# Designing a minibinder against CbiX

The target was the cobalamin biosynthesis protein CbiX.

Target sequence: MSYALVLLAHGSSDPNWRAPFEQFRDALLPRLDTPIRLAYMELCDPSLEDSVAQLVQAGTTRIEVLPLFFAAGRHLRKDVPAQIKELASLYDDLDITLLAPVGEHPDFIAALANAVADQVGESLRSHR

Starting minibinder: MSEIFEIFLRMDDDEREEFFEREVERRGVSPRNYSPLQFIFAMLSSMMQDYYDYKEDPEDRDEALRLLERAFRLFEIFLRAFAQ

In silico complex, binder last:
Amino acid sequence: MSYALVLLAHGSSDPNWRAPFEQFRDALLPRLDTPIRLAYMELCDPSLEDSVAQLVQAGTTRIEVLPLFFAAGRHLRKDVPAQIKELASLYDDLDITLLAPVGEHPDFIAALANAVADQVGESLRSHR
Amino acid sequence: MSEIFEIFLRMDDDEREEFFEREVERRGVSPRNYSPLQFIFAMLSSMMQDYYDYKEDPEDRDEALRLLERAFRLFEIFLRAFAQ
């Protein structure tokens, strides 16, 4: 079984808005022994469909899609699941699933809370 | 809904980028905290685009707006935390 991760963002025609997601992908690469793709819902390439096609052509059989969002709006509740269902039907040996948005993951929330607490704690200790 | 969030909602892409850079500069965000804060703001901006995509469906638009406001408040918390 060959696994890959697809990071999914909304997309933007402005390169400055894409750069932080590209940096996140690049930071993940040395930590994971797996193919990682960054895909967009619209406005720029590659699309989710493009990324899945490339991964399947390379022999991937298991894909998890991780939305880079704080919470699920309509795209993630309806549009993307419909896309994923259609992609699963196009490729006989593909298991593709949509993960919860990264912002809803308990470990993501805990990590951000710890960062805030550490910064504030440092400020409180040094305020004397 | 806060006034600063209402102003944020009316910003275009260029205005949001200028807003982010102004806040980073005004608060003295250190260079090491810039990239994490920018990532958080990029996720917020993606949710804004989601909100605009639903403008023809009031229920989905109102939900997207509520979620966007919560994300904006999280961004403000991180902006303060990463400032000097």

Every structure and effect on binding described here is a computed prediction, presumably a reasonable guess, and none was measured.

## The target's hydrophobic patch, Trp17 and Val116

The first mutant was M43F/Y54D/A81F. The binder's Met43 lay in a hydrophobic patch formed by the target's Phe21, Leu68, Phe69, Phe70, Val102 and Phe108. Tyr54 touched the target's Arg74 and His75, and Ala81 its Val116. The combination was predicted to weaken binding, so the starting design remained the parent, the best design so far. No reliable pose emerged, though a rigid ring may have fitted the patch less well than flexible methionine.

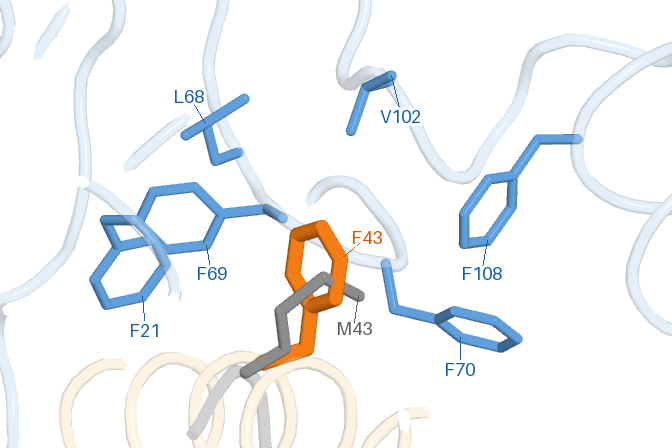
M43F by the target's Phe21, Leu68, Phe69 and Phe70, with the old side chain gray, the new one orange and target residues blue. Throughout, dashed lines are the polar contacts of just the one model drawn; the text counts only contacts that most of the models share.

In E17Y/F41A/A81H, the binder's Glu17 had hydrogen-bonded to the target's Asn16, close to its like-charged Asp14, while Phe41 and Ala81 had touched its Trp17 and Val116. Predicted affinity increased, and this became the parent. Tyr17 lay against the target's Asn16 and Trp17, Ala41 still reached Trp17, and His81 met Ala115. The binder's Asp13 also gained hydrogen bonds to Ser12 and Trp17. Less charge repulsion and more room for the tryptophan may both have contributed.

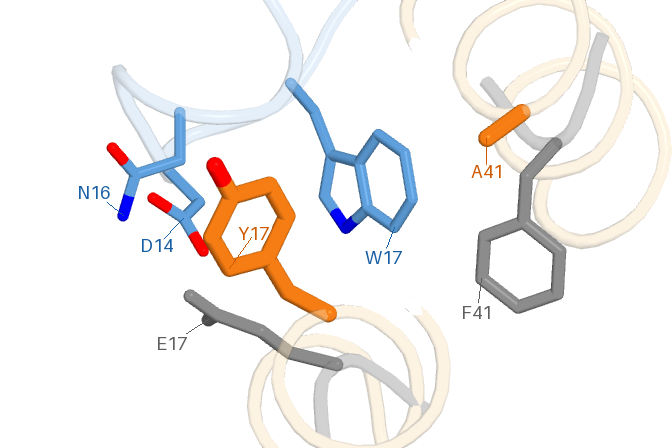
E17Y and F41A beside the target's Asp14, Asn16 and Trp17.

D13E/P36L/Y54F changed that Asp13, along with Pro36, which had no steady contact, and Tyr54, which now hydrogen-bonded to the target's His75. The set was predicted to be beneficial and was kept. Glu13 preserved the aspartate's bonds, Phe54 rested on the target's Arg74 and His75 without a hydroxyl, and the binder's Ser45 gained a hydrogen bond to Trp17. These shifts do not single out a cause.

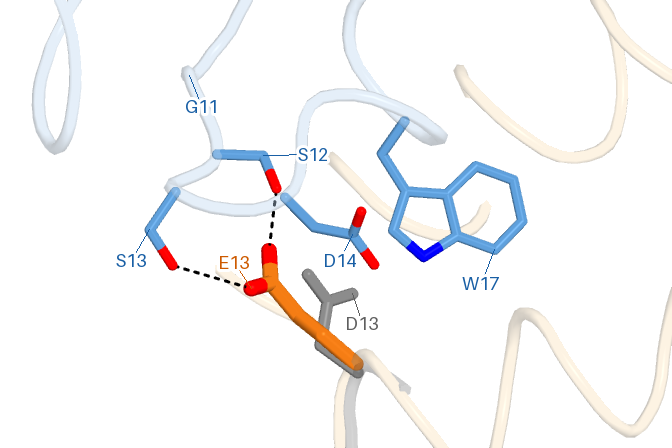
D13E with the target's Ser12, Asp14 and Trp17.

Near the binder's C terminus, H81G/F82L replaced a histidine touching the target's Gln119 and Val120 and a phenylalanine touching its Ala115 and Gln119. The pair was predicted to strengthen binding and was carried forward. Gly81 only grazed the target, while Leu82 settled on its Ala115 and Val116. Smaller residues may have let the helices fit together more comfortably.

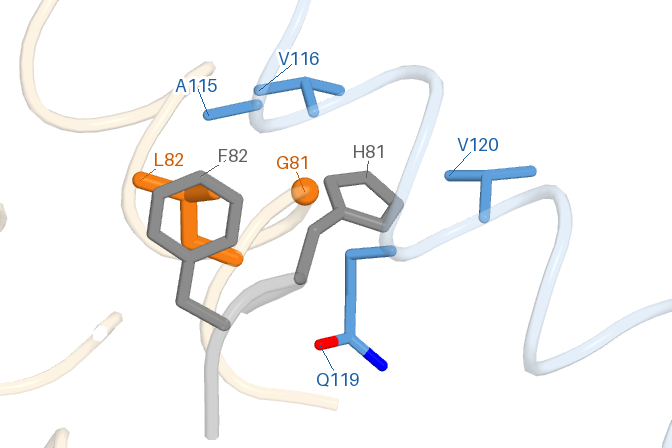
H81G and F82L facing the target's Ala115, Val116, Gln119 and Val120.

## Along the binder's third helix

R16L/A42L/Q49A altered Arg16, which brushed the target's Trp17, Ala42, which sat among its Trp17, Pro20 and Phe21, and Gln49, which touched its His10. Predicted affinity decreased sharply, and the mutant was dropped. There was no dependable pose to inspect, but leucine may have been too large for the alanine's niche.

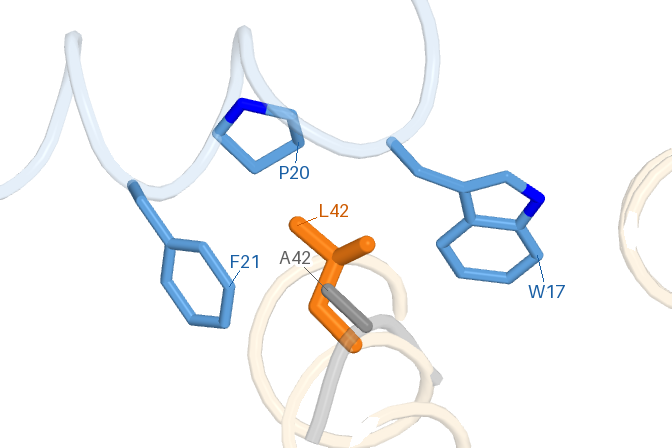
A42L among the target's Trp17, Pro20 and Phe21.

Next came Q38S/A41F/M43L, at binder positions contacting the target's Pro20, Trp17 and hydrophobic patch, respectively. It was expected to hurt binding, and the parent stayed. Ser38 scarcely reached Pro20, while Leu43 still covered the patch. Phe41 touched Trp17, but the binder's Ala42 no longer did, suggesting that the restored ring crowded its neighbor's contact.

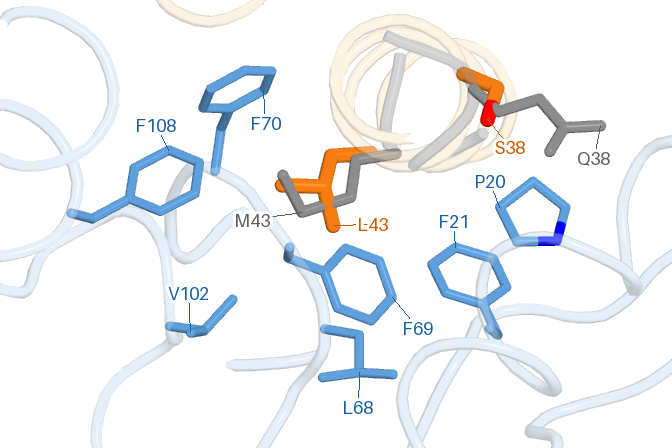
M43L and Q38S with the target's Pro20, Phe21, Phe70 and nearby residues.

L36N/A41L/Q49V replaced binder residues resting on the target's Leu112, Trp17 and His10. It was predicted to impair binding and was set aside. Leu41 and Val49 kept their partners, but Asn36 made no lasting contact. Losing the hydrophobic contact with Leu112 is one plausible cause, and extra bulk beside Trp17 another.

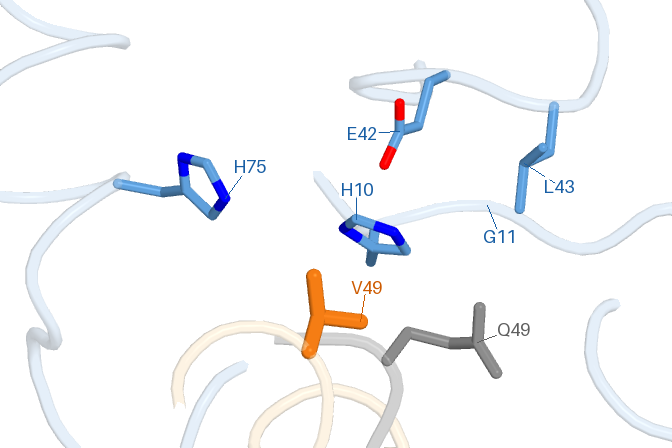
Q49V near the target's His10, Leu43 and His75.

Before I40L/L67I, the binder's Ile40 touched the target's Phe70 and Leu112, and Leu67 touched its Ala71. These swaps between isomers were predicted to improve binding, giving a new parent. Leu40 additionally reached the target's Phe108, whereas Ile67 only skimmed the loop from Ala71 to Gly73. Leucine branches farther from the backbone, and its reach at position 40 is the likelier explanation, although neither mutation was tried alone.

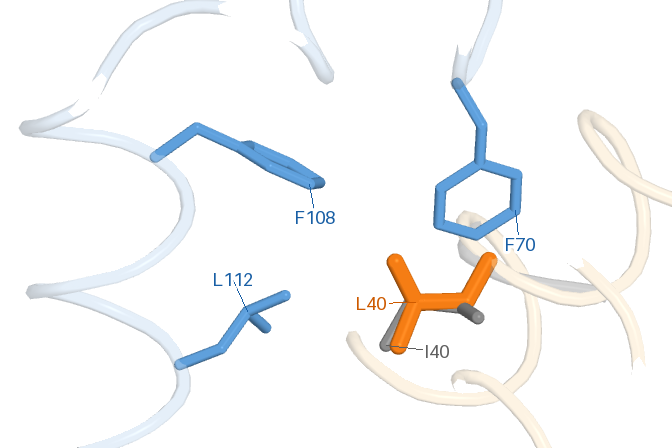
I40L against the target's Phe70, Phe108 and Leu112.

## The target's Phe70 loop and C-terminal helix

M43K/I67K/L82I changed the binder's Met43 in the hydrophobic patch, its lightly engaged Ile67, and Leu82, which lay on the target's Ala115 and Val116. The mutant was predicted to be strongly deleterious and was discarded. It could not be placed reliably on the target. Burying a charged lysine in the nonpolar surroundings of position 43 would probably be costly.

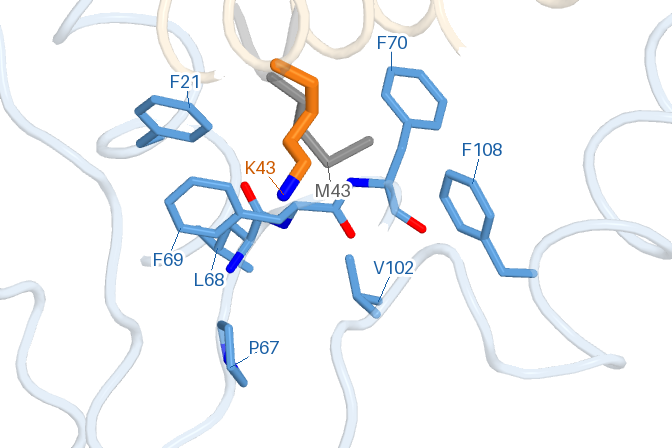
M43K laid onto the parent's pose, among the target's Phe21, Leu68, Phe69, Phe70 and Phe108.

M43L/M47Y/G81W involved the same methionine, along with Met47, which rested on the target's Phe70, and Gly81, which grazed its C-terminal helix. Binding was predicted to weaken greatly, so the parent stood. Tyr47 hydrogen-bonded to the backbone of the target's Ala71, and Trp81 lay on its Val116 and Val120. However, Leu43 lacked methionine's contacts with Phe69 and Phe108, and the binder's Leu40 lost Phe108 too. The new contacts may have come at the expense of central packing.

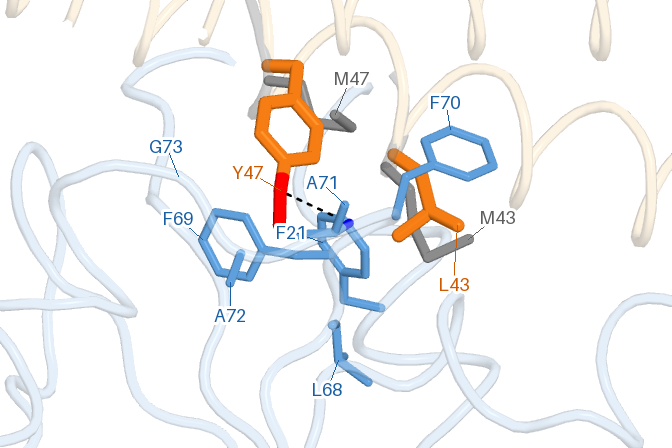
M43L and M47Y by the target's Phe21 and its loop from Leu68 to Gly73.

R16A/S30K lay at the margins: the binder's Arg16 just brushed the target's Trp17, and Ser30, in a loop, had no regular partner. Predicted affinity decreased steeply, and neither mutation was kept. Ala16 still brushed Trp17 and Lys30 reached the target's Gln119, while the binder's Gln49 lost a contact with the target's Leu43. The contacts do not explain so large an effect.

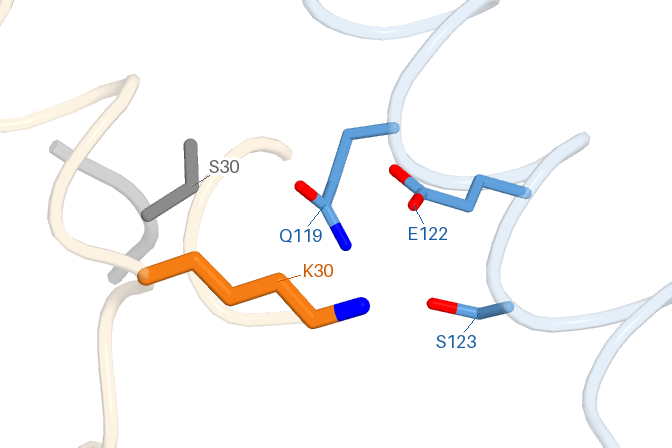
S30K near the target's Gln119, Glu122 and Ser123.

## Around the target's His10, His75 and Trp17

In A41I/D50L/F78L, Ala41 had touched the target's Trp17, Asp50 had hovered by its His10, Gly73, Arg74 and His75, and Phe78 had covered its Leu112 and Val116. The mutant was expected to hurt binding badly and was rejected. Leu50 gained firmer contacts with the target's His10, Phe69 and His75, but Leu78 fell short of Val116. That gap, a bulkier Ile41 against Trp17, or a greasy side chain beside the histidines could each be responsible.

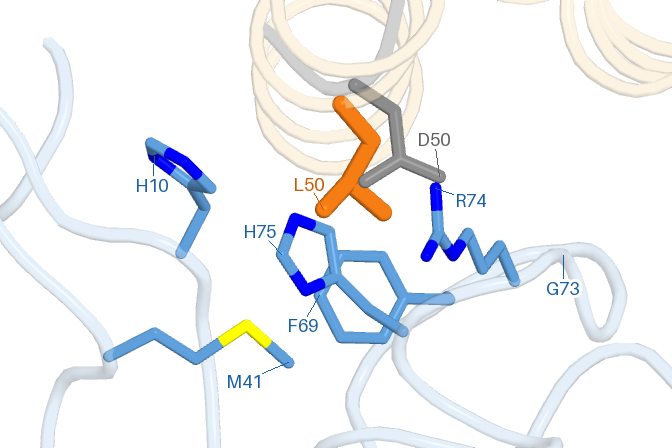
D50L among the target's His10, Phe69, Arg74 and His75.

L40V/A41R/E63Q changed Leu40, on the target's Phe70, Phe108 and Leu112, together with Ala41 on its Trp17 and Glu63, which formed a salt bridge with its Arg77. This was predicted to impair binding severely, leaving the parent in place. Val40 retained only Phe70, Arg41 left Trp17, and Gln63 made a hydrogen bond in place of the salt bridge. Each mutation gave something up, so the cost may have been shared.

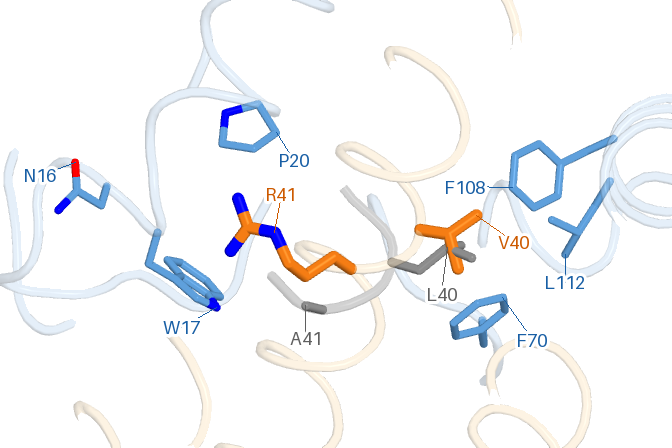
L40V and A41R with the target's Trp17, Pro20, Phe70, Phe108 and Leu112.

D53Q/I67V/L82E replaced Asp53, which hydrogen-bonded to the target's His10 and His75 despite its nearby Glu42, plus Ile67 by its Ala71 and Leu82 on its Ala115 and Val116. A large decrease in predicted affinity ruled it out. Val67 touched Ala71, but Gln53 bonded only to His75 and Glu82 made no stable contact. Breaking the link between the histidines and putting charge at a hydrophobic contact probably outweighed any relief of repulsion.

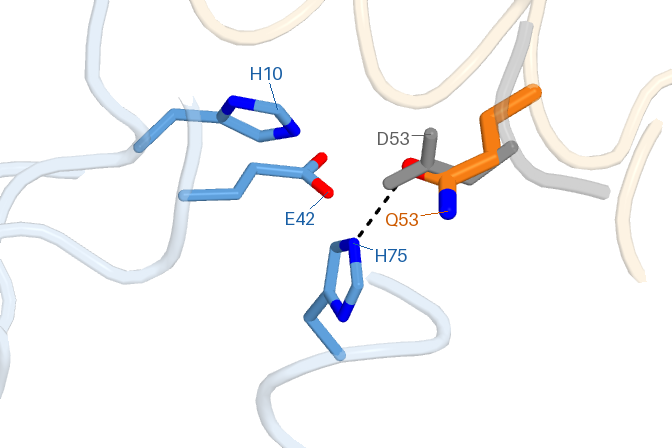
D53Q beside the target's His10, Glu42 and His75.

In F20Y/S45V, the binder's Phe20 had no consistent target contact, while Ser45 both touched and hydrogen-bonded to the target's Trp17. The pair was predicted to be highly deleterious and was dropped. Both new side chains contacted Trp17, but valine has no hydroxyl to make the bond. That loss, or crowding by Tyr20, may account for the result.

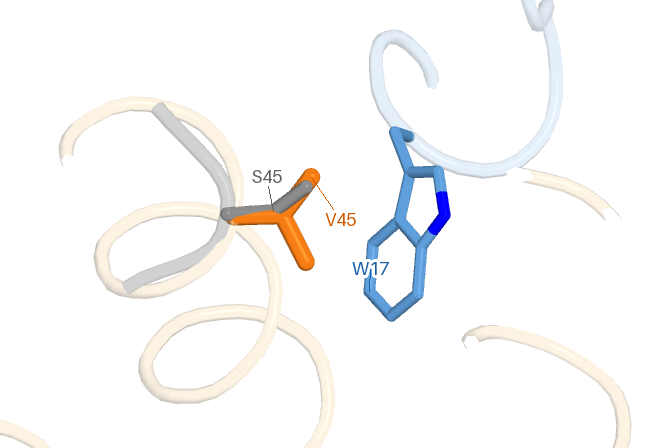
S45V next to the target's Trp17.

## From the target's Pro20 to Phe108

Y17A/F39Y/M43L altered Tyr17, on the target's Asn16 and Trp17, Phe39, on its Phe21, Phe24 and Leu68, and Met43 in the patch. It was predicted to weaken binding substantially and was not kept. Ala17 lost Asn16, Tyr39 traded Phe21 and Leu68 for Pro20, and Leu43 missed Phe108. The added hydroxyl may have drawn the ring out of its nonpolar site, compounding the other losses.

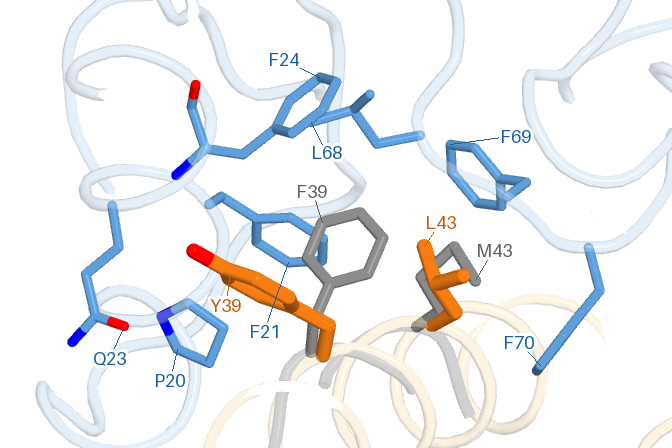
M43L and F39Y with the target's Pro20, Phe21, Phe24 and Leu68.

F5L/Q38S changed Phe5, in the binder's first helix and without a steady target contact, and Gln38, on the target's Pro20. It was predicted to be about neutral, and the parent was retained. Leu5 remained unengaged and Ser38 still touched Pro20. This tolerance suggests that the earlier setback with Q38S/A41F/M43L owed more to its other mutations.

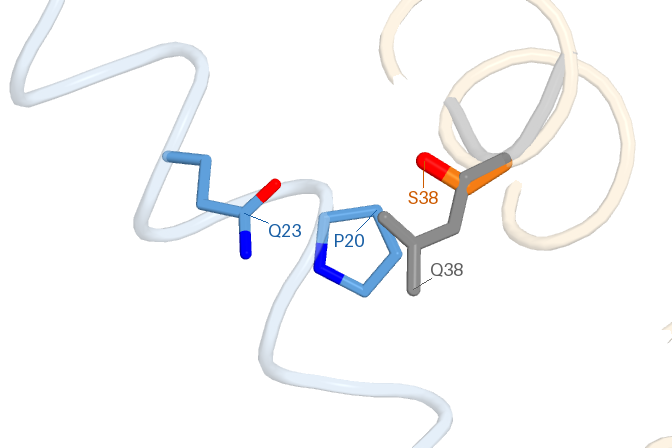
Q38S beside the target's Pro20 and Gln23.

L40I/E63D made conservative changes to Leu40, on the target's Phe70, Phe108 and Leu112, and Glu63, paired with its Arg77. Predicted affinity decreased, and the parent was unchanged. Asp63 kept the salt bridge, but Ile40 lost Phe108, supporting the idea that leucine's reach mattered.

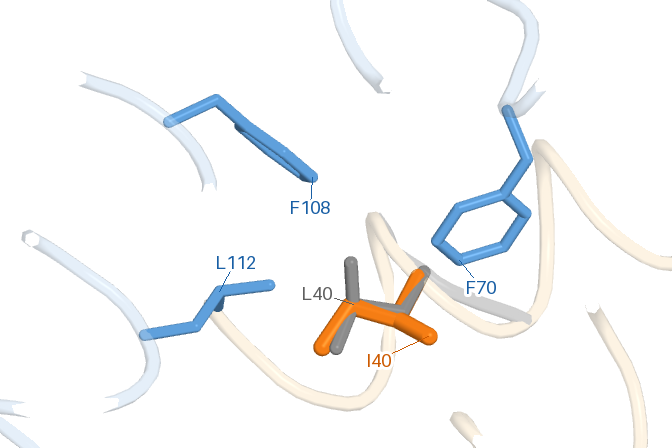
L40I against the target's Phe70, Phe108 and Leu112.

## The whole interface

The best design was the one produced by I40L/L67I. It carried D13E/E17Y/P36L/I40L/F41A/Y54F/L67I/A81G/F82L relative to the start, and was predicted to bind far more strongly, with a confidently modelled interface.

Final sequence: MSEIFEIFLRMDEDERYEFFEREVERRGVSPRNYSLLQFLAAMLSSMMQDYYDFKEDPEDRDEALRILERAFRLFEIFLRGLAQ

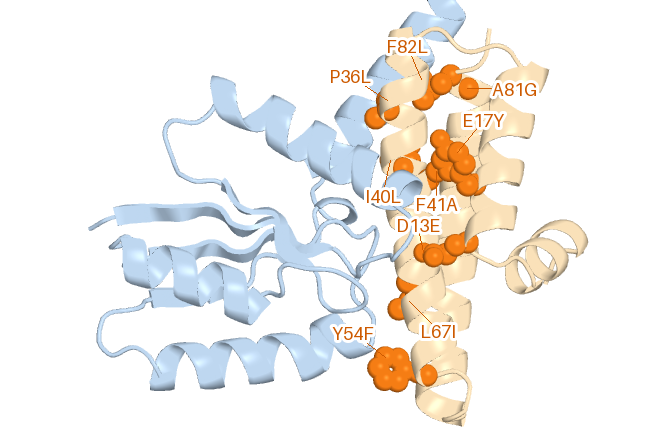
The final complex, with the target pale blue, the binder pale orange and side chains that differ from the start as orange spheres.

Because the mutations came in groups, preferences at single positions are inferences. The predictions favor a closely fitted hydrophobic center, with the binder's Phe39, Leu40, Met43 and Met47 covering the target's patch around Phe21, Phe70 and Phe108. Leucine appeared to suit position 40 better than beta-branched residues, and every mutant that replaced Met43 fared worse. The binder's Leu36, Phe78 and Leu82 extended this nonpolar face to the target's Leu112, Ala115 and Val116.

Around the target's Trp17, the predictions favor small alanines at binder positions 41 and 42, Tyr17 for packing, and Glu13 and Ser45 for hydrogen bonds. On the polar side, they favor the binder's Asp53 between the target's His10 and His75, and acidic residues at 60 and 63 facing its Arg74 and Arg77. They argue against charge on the hydrophobic face, bulk at binder positions 41 and 42, and new contacts bought at the cost of central packing.